A binder for this site has to solve a problem of mixed chemistry. The target, an acetyltransferase of the GNAT family from Hyphomicrobiales, displays phenylalanine and leucine side chains among several glutamates. Covering nonpolar surface generally helps two proteins associate, whereas stripping water from a nearby carboxylate is costly unless something compensates.

Target sequence: MDHHDLNLRPFRFEEIETLRSIEKSARLRYAGWDGLEMVVDAPSIAAERFLSGETVVAEIDGKCVGYVLMQPLDGLMYIASIMVAADFSGSGVGAAFLDVVKSRARDLKLSGVMLTTFRAPRWNGPWFRKYGFEPMPEERIGPCLRAILDRHATVLDMSKRETLWVEWH

The starting design was a minibinder of 77 residues: MPKLTVEEVIALVRKRLAKEPEIAQEIIDILREIDKLGDEFGKKFIQIVGQLLQKGPQLPEIVKRFAEAVLDKVKKK

Co-folded model of the target and the binder:
Amino acid sequence: MDHHDLNLRPFRFEEIETLRSIEKSARLRYAGWDGLEMVVDAPSIAAERFLSGETVVAEIDGKCVGYVLMQPLDGLMYIASIMVAADFSGSGVGAAFLDVVKSRARDLKLSGVMLTTFRAPRWNGPWFRKYGFEPMPEERIGPCLRAILDRHATVLDMSKRETLWVEWH
Amino acid sequence: MPKLTVEEVIALVRKRLAKEPEIAQEIIDILREIDKLGDEFGKKFIQIVGQLLQKGPQLPEIVKRFAEAVLDKVKKK
Repeated sequence: MDHHDLNLRPFRFEEIETLRSIEKSARLRYAGWDGLEMVVDAPSIAAERFLSGETVVAEIDGKCVGYVLMQPLDGLMYIASIMVAADFSGSGVGAAFLDVVKSRARDLKLSGVMLTTFRAPRWNGPWFRKYGFEPMPEERIGPCLRAILDRHATVLDMSKRETLWVEWH
Repeated sequence: MPKLTVEEVIALVRKRLAKEPEIAQEIIDILREIDKLGDEFGKKFIQIVGQLLQKGPQLPEIVKRFAEAVLDKVKKK
């Protein structure tokens, strides 16, 4: 990442439609990924999701280039959505988001970070595993994350998904 | 479900935040003031809060913070 002008800040309510547009545009990557083409046409992230947790926005030169939405659940920080605009993929913005999520989780005295993602695309599971995330043991999955997985199972092929986490101490 | 009236959203605040009645009442007071101003941005916020509360939110402080920010914004129009 060129170190000029990256700014991470809380989102503003008026930015919700911009964040939904970033999320929709980022999904275009799935058009070329066998078995995940339906992700392109899925409904945009629901606006109320941004009131269900904390959202941090990345700005470069005053433009919003990505966001991370995080929620404390089950004593861990859950990454509910993390998106980087396609033009800034590979620029270090995603890694900066992971640093913010871990820092905020520690501030809230949470014991780690957890998420669910697609297993195969290189920007999903492999990317998180590169940054130290590991498969979350089934017995460690708490009730809030279980409810999320159950909802995902009604609309996603769960054989293509994995649940990842890092824990400290 | 059809769009919620402000009264339906207020009922959801009372129901879903019953264990935190002081913050619930603060949110209700702000939502009523936003509704009184009649601004389309404020109406959108009220709907989003209602949609959130149908699902059972975990962070009422975030709802209050954004309610305050929305009220400030619509008052300045």

Every structure and outcome described here was computed, and none came from a binding experiment. Each mutant was compared with the reference, meaning the best design up to that point, and all swaps were made in the binder. At the start, the binder's third and fourth helices faced two stretches of the target, one around F13 and the other around L51.

## Mutant 1: F41Y

Binder F41, in the third helix, rested against target F13 and E14. Replacing it with tyrosine was predicted to be neutral, and the starting design remained the reference.

Tyrosine kept both contacts and added a hydrogen bond to target E14. Elsewhere, binder K73 gained a salt bridge to that glutamate, while binder I48 lost contact with target A47 and binder I62 with target L51. The gains and losses may have cancelled, so an extra hydrogen bond need not make a better design.

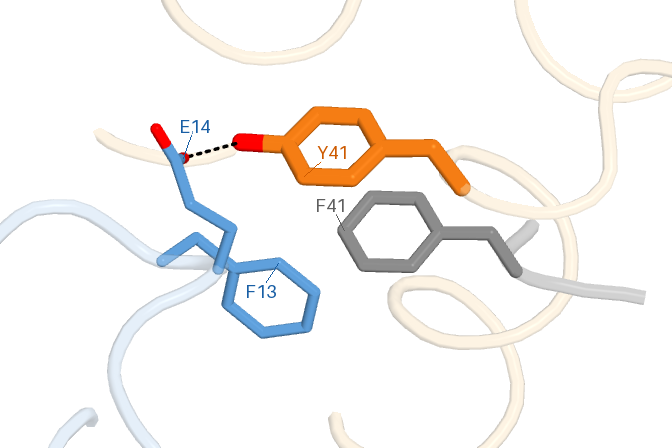
The F41Y swap beside target F13 and E14, with the old side chain in gray, the new one in orange and target residues in blue. Only one of the repeated predictions is pictured each time, with dashes for its possible hydrogen bonds; the discussion ignores those that don't recur across predictions.

## Mutant 2: I48E and L59Q

Binder I48, in the third helix, lay against target F13, A47, E48 and L51, whereas binder L59, in a loop, only grazed target S52, G53 and P72. With glutamate and glutamine in their places, computed binding went down, and neither swap was kept.

The mutant could not be placed reliably on the target. A plausible cause was the carboxylate at binder position 48, introduced among nonpolar groups and near the target's own E48. Because the swaps came together, however, the loss could not be assigned to either.

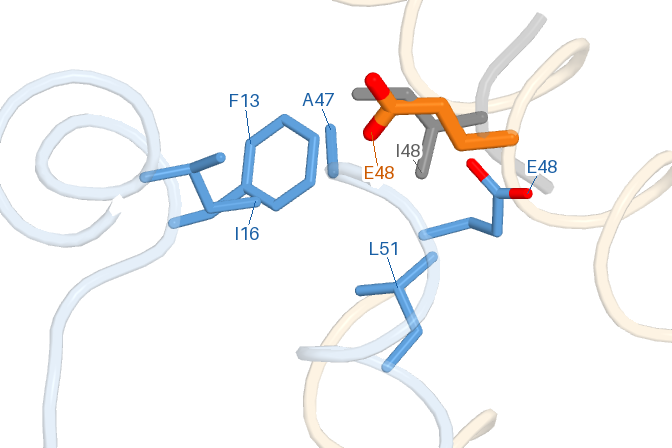
The I48E swap, shown with target F13, I16, A47, E48 and L51.

## Mutant 3: K44S

Serine replaced binder K44, a third-helix residue that made only marginal contact with target E17. The swap was computed to be unfavorable, so lysine stayed.

No dependable bound structure emerged. Serine removes a positive charge and is a poorer helix former than lysine, and either property might have mattered, but so faint an original contact did not explain the result.

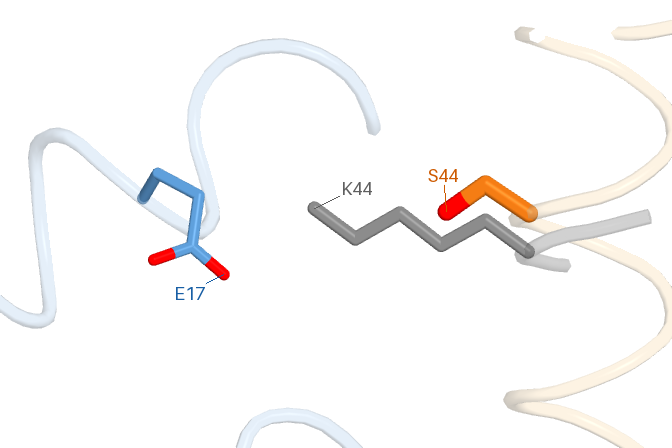
The K44S swap near target E17.

## Mutant 4: K44R

The same binder lysine, just within reach of target E17, was next changed to arginine. The modelled interaction got weaker, and the reference was unchanged.

Again the bound arrangement was uncertain. Arginine retains the charge and is well suited to helices, so neither idea raised for serine could account for both mutants. The starting interface may simply have been easy to disturb.

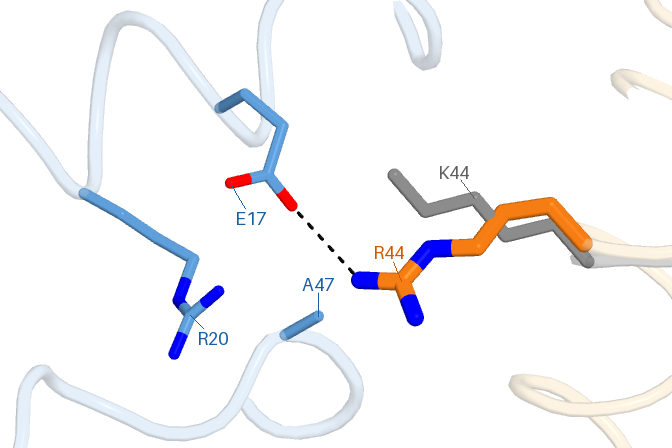
The K44R swap with target E17, R20 and A47.

## Mutant 5: F66L

From the fourth helix, binder F66 reached both F11 and L51 of the target. A leucine here was predicted to be deleterious and was not carried forward.

The model of the complex was too uncertain to supply new contacts. Leucine is hydrophobic, but it is smaller than phenylalanine and lacks a flat face. The ring's size and shape were probably useful for spanning two separate stretches of the target.

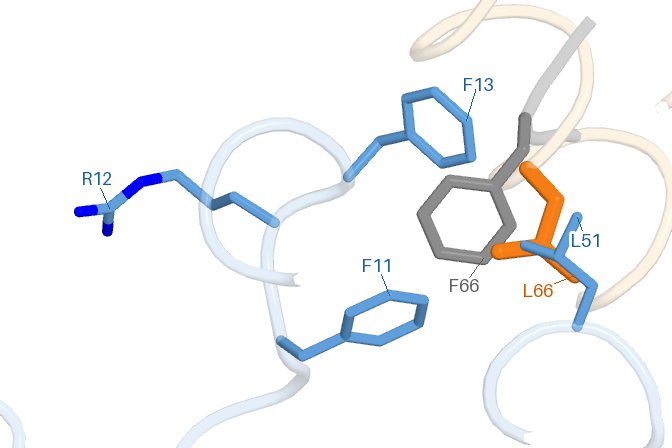
The F66L swap alongside target F11, R12, F13 and L51.

## Mutant 6: K73V

Binder K73, toward the end of the fourth helix, brushed target E14. When it became valine, computed binding went down, and the lysine was retained.

This mutant had no well-defined position on the target either. Valine is short, branches at its beta carbon and tends to destabilize helices, so it may have offered less reach or less support to the fold. The contacts gave no firm explanation.

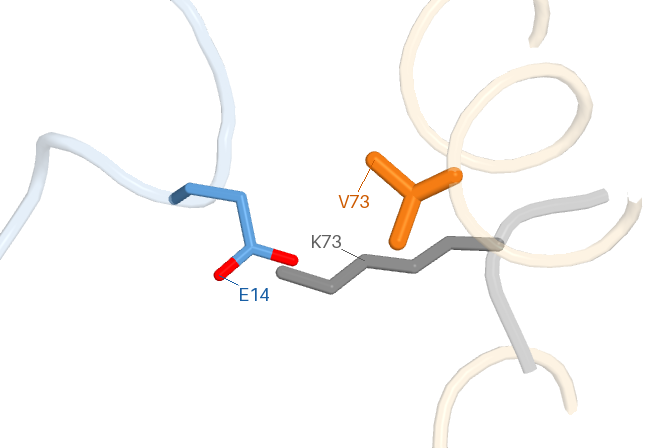
The K73V swap next to target E14.

## Mutant 7: P57I

Binder P57 sat in the loop between the third and fourth helices and had no lasting contact with the target. With isoleucine in its place, the modelled interaction got much stronger, and this mutant became the reference.

Isoleucine had no lasting contact of its own. The differences appeared elsewhere, as binder K73 formed a salt bridge with target E14 and binder I62 lost contact with target L51. Proline restricts the backbone, so its removal may have let the loop and adjoining helices settle more favorably. The contact changes alone did not account for so large an effect.

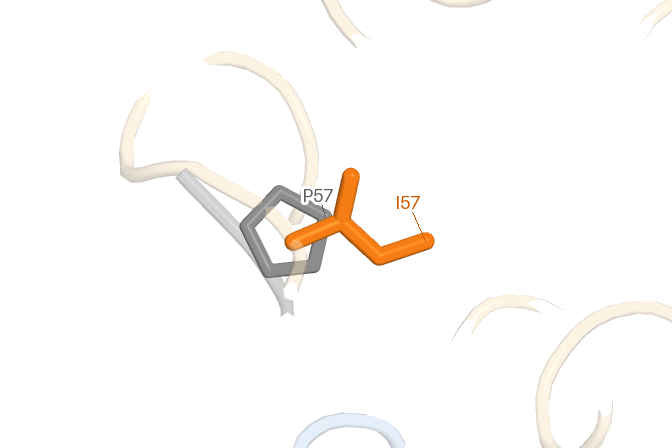
The P57I swap, with no target residue close enough to be drawn.

## Mutant 8: L59N and A69Q

In the new reference, binder L59 leaned on target P72, while binder A69, in the fourth helix, had no consistent partner on the target. Changing them to asparagine and glutamine was predicted to be beneficial, and both swaps entered the reference.

Binder N59 made no persistent target contact, but Q69 hydrogen-bonded to the backbone of target F13. Binder I62 also regained target L51, and binder K73 settled against target E14. Glutamine's longer, polar side chain can reach a backbone group that alanine cannot, which offered one possible explanation, although neither swap was tested alone.

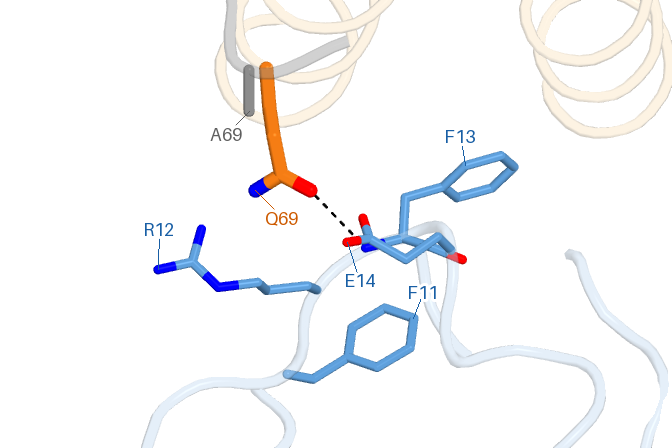
The A69Q swap with target F11, R12, F13 and E14.

## Mutant 9: F41R

Arginine replaced binder F41, whose ring still lay against target F13 and E14. Computed binding went down sharply, and phenylalanine was kept.

No trustworthy bound geometry was obtained. A positive charge might seem suited to target E14, but the earlier tolerance of tyrosine suggested that this position depended more on an aromatic ring meeting target F13.

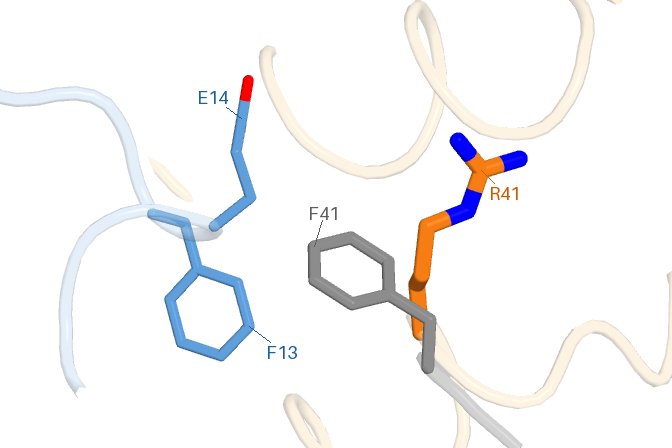
The F41R swap beside target F13 and E14.

## Mutant 10: I62K

Binder I62, in the fourth helix, touched target L51 and G53. Lysine at this position was computed to be strongly unfavorable and was discarded.

The lysine made a hydrogen bond to the backbone of target G53, but the isoleucine's packing was gone. Binder F45 also lost a contact with target L51 that it had in the reference. One polar bond was probably poor compensation for giving up nonpolar contact and bringing a charge near the target leucine.

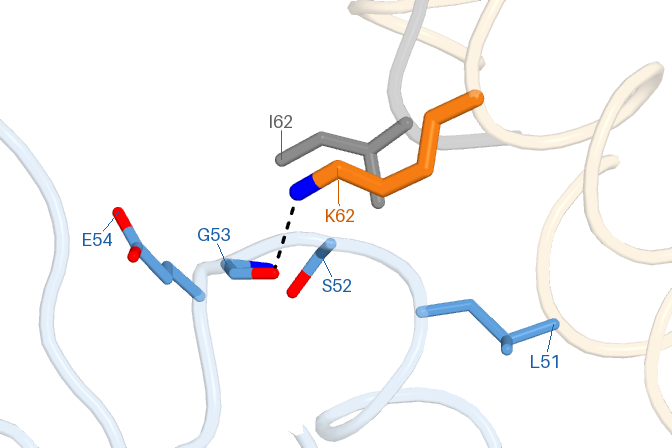
The I62K swap with target L51, S52, G53 and E54.

## Mutant 11: K55R

Binder K55, in the third helix, lay along target E48 and formed a salt bridge with it. Swapping it for arginine left computed binding about the same, so the reference kept its lysine.

Arginine reproduced both the packing and the salt bridge, although binder F45 lost touch with target L51. Either long, positively charged side chain seemed able to serve this glutamate.

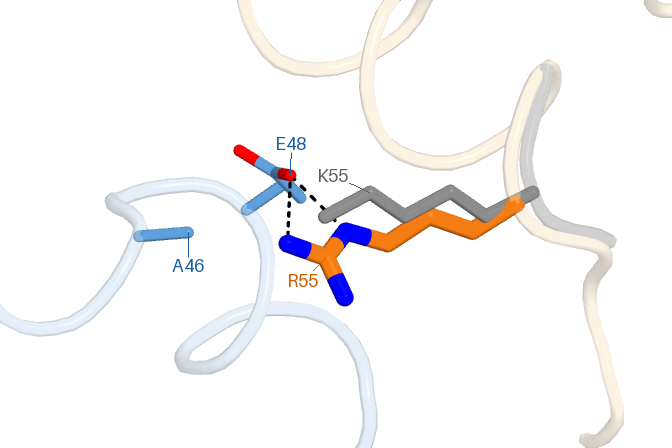
The K55R swap near target A46 and E48.

## Mutant 12: F45Y

Binder F45, also in the third helix, contacted target F13 and L51. Its conversion to tyrosine was predicted to be deleterious, and the swap was dropped.

Tyrosine touched the same residues, so the contacts did not explain the loss. Its hydroxyl may have been partly shielded from water without gaining a partner. At binder position 41, by contrast, the same swap had found a hydrogen bond and had been tolerated.

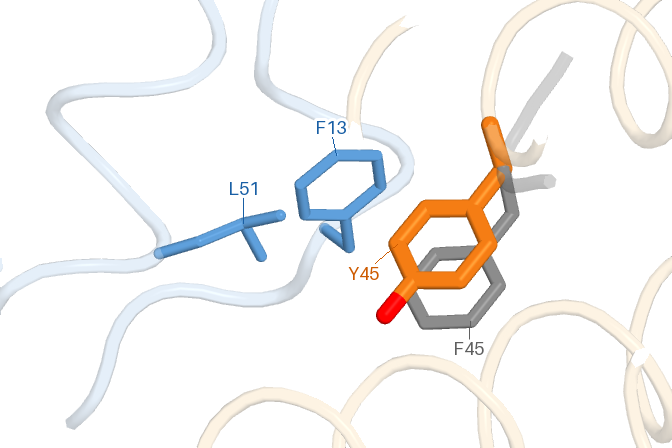
The F45Y swap with target F13 and L51.

## Mutant 13: L52G

Binder L52, in the third helix, pressed against target E48, L51 and S52, and the swap to glycine removed its side chain entirely. Computed binding went up, making this mutant the reference.

Glycine only skimmed target E48 and L51, but binder I57 now met all the target residues that the leucine had covered. Meanwhile binder F45 lost target L51, and binder Q51 lost target E48. Removing the leucine apparently made room for the loop isoleucine, so the benefit may have depended on the earlier P57I swap.

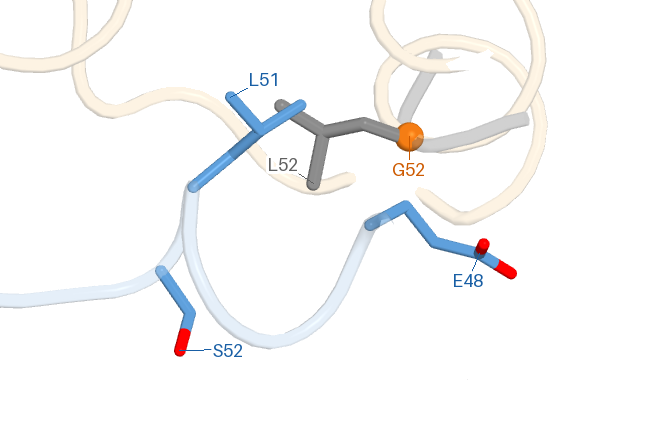
The L52G swap alongside target E48, L51 and S52.

## Mutant 14: K44E

By this stage binder K44 formed a salt bridge with target E17. Reversing its charge with glutamate was predicted to be neutral, and the reference did not change.

The new carboxylate sat close to the like charge of target E17, and binder K73 lost its salt bridge to target E14. Water may have screened these charges enough to make the pairings unimportant. Since serine and arginine had both been unfavorable in the starting design, sensitivity at this position probably depended on the rest of the binder.

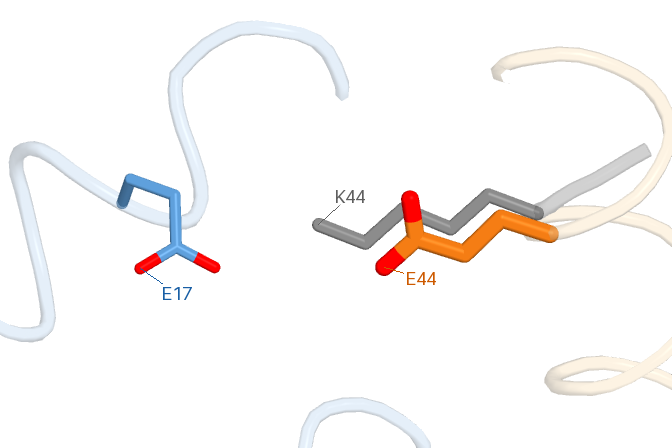
The K44E swap next to target E17.

## Mutant 15: Q58Y

Tyrosine replaced binder Q58, a loop residue with no sustained target contact. The modelled interaction got stronger, and the swap was adopted into the reference.

The tyrosine itself made only glancing contact with target L51 and S52. Its neighbor, binder N59, gained a backbone-to-backbone hydrogen bond with target L51, while binder I57 gave up target L51 and S52. In the third helix, binder K44 came to lie against target E17 and binder Q51 against target E48. The gain therefore seemed to arise from a repositioned loop more than from the ring's own contacts.

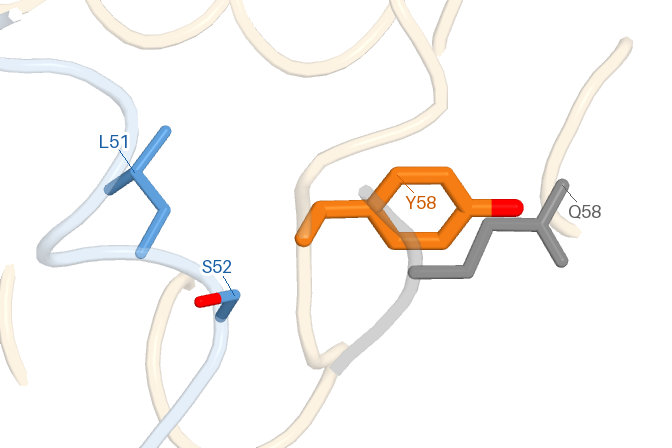
The Q58Y swap with target L51 and S52.

## Mutant 16: Y58F and F66H

Binder Y58, lightly touching target L51 and S52, became phenylalanine, and binder F66, seated against target F11, F13 and L51, became histidine. The pair was computed to be highly unfavorable, and neither swap was retained.

Binder F58 merely grazed target L51. Binder H66 kept target F11 and F13 but lost L51, which binder I48 also stopped touching. Binder K44 and Q51 lost packing too, and new contacts from binder I57 to target R49 and S52 and from binder Q69 to target R12 did not compensate. The smaller, more polar histidine was a likely cause, consistent with F66L, but its effect was not separated from that of Y58F.

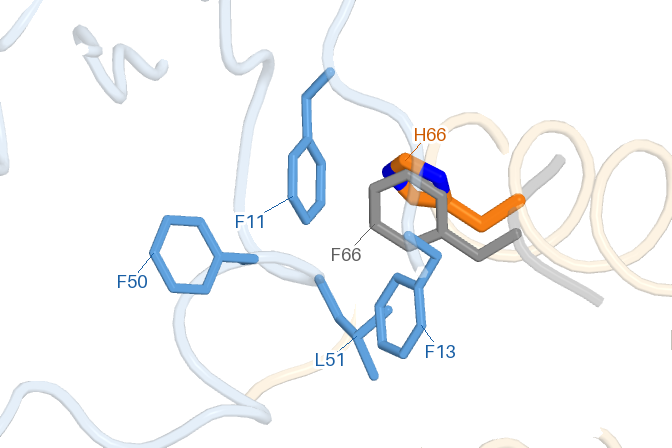
The F66H swap among target F11, F13, F50 and L51.

## Mutant 17: K73I

Binder K73 now both lay against target E14 and paired with its charge. With isoleucine there, the modelled interaction was essentially unchanged, and lysine remained in the reference.

Isoleucine kept the packing without the salt bridge, suggesting that the charge was dispensable in this design. The earlier loss with valine might have reflected its shorter side chain or a less settled starting interface.

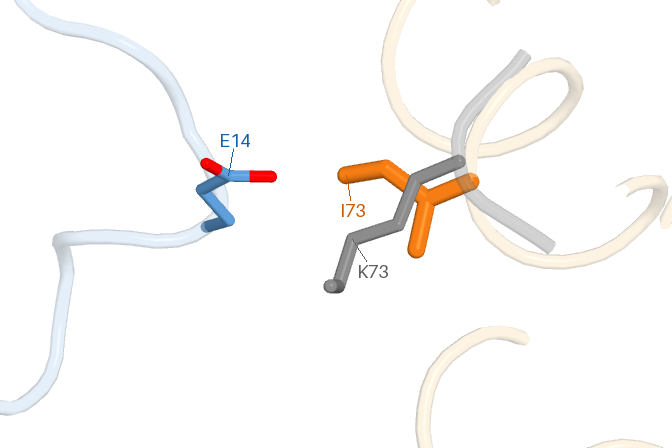
The K73I swap beside target E14.

## Mutant 18: Q51H

Binder Q51, in the third helix, rested on target E48. A histidine in its place was predicted to be neutral and was not taken forward.

Histidine made only slight contact with that glutamate. Because loosening the contact had so little effect, this position probably contributed little to the interface.

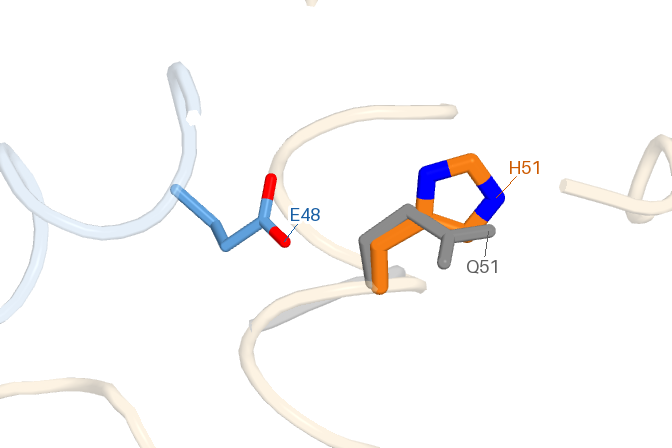
The Q51H swap near target E48.

## The best design and what the predictions favored

The best design overall was mutant 15, which carried L52G, P57I, Q58Y, L59N and A69Q. Its computed binding was far stronger than that of the start, and its interface was predicted with confidence.

Final sequence: MPKLTVEEVIALVRKRLAKEPEIAQEIIDILREIDKLGDEFGKKFIQIVGQGLQKGIYNPEIVKRFAEQVLDKVKKK

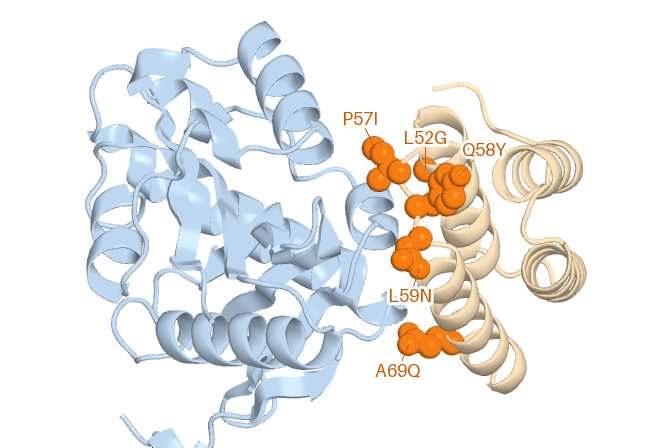
The whole final complex, with the target in pale blue, the binder in pale orange and side chains that differ from the start as orange spheres.

The predictions favored a nonpolar cover over target F11, F13 and L51, supplied by binder F41, F45, I48, I62 and F66, with V63 and V70 also in contact but never varied. Position 41 accepted either phenylalanine or tyrosine, while 45 and 66 did best with phenylalanine and 62 with isoleucine. The swaps to avoid put a charge at 41 or 62, a hydroxyl at 45 or a smaller side chain at 66. A charge at 48 was also suspect, although it was tried only in a double mutant.

Around this core, binder K44, K55 and K73 paired with target E17, E48 and E14, respectively, and binder Q69 reached the backbone of target F13. This rim was forgiving in the later designs, where position 55 accepted arginine and the salt bridges at 44 and 73 could be lost, although swaps at those two positions had been unfavorable at the start.

Every predicted improvement included a swap in or just before the loop joining the binder's third and fourth helices. There the predictions favored isoleucine over proline at 57, glycine at 52 once that isoleucine was present, tyrosine at 58, and asparagine at 59 together with glutamine at 69. In the final model, this combination brought the loop backbone against target L51 while leaving the nonpolar core intact.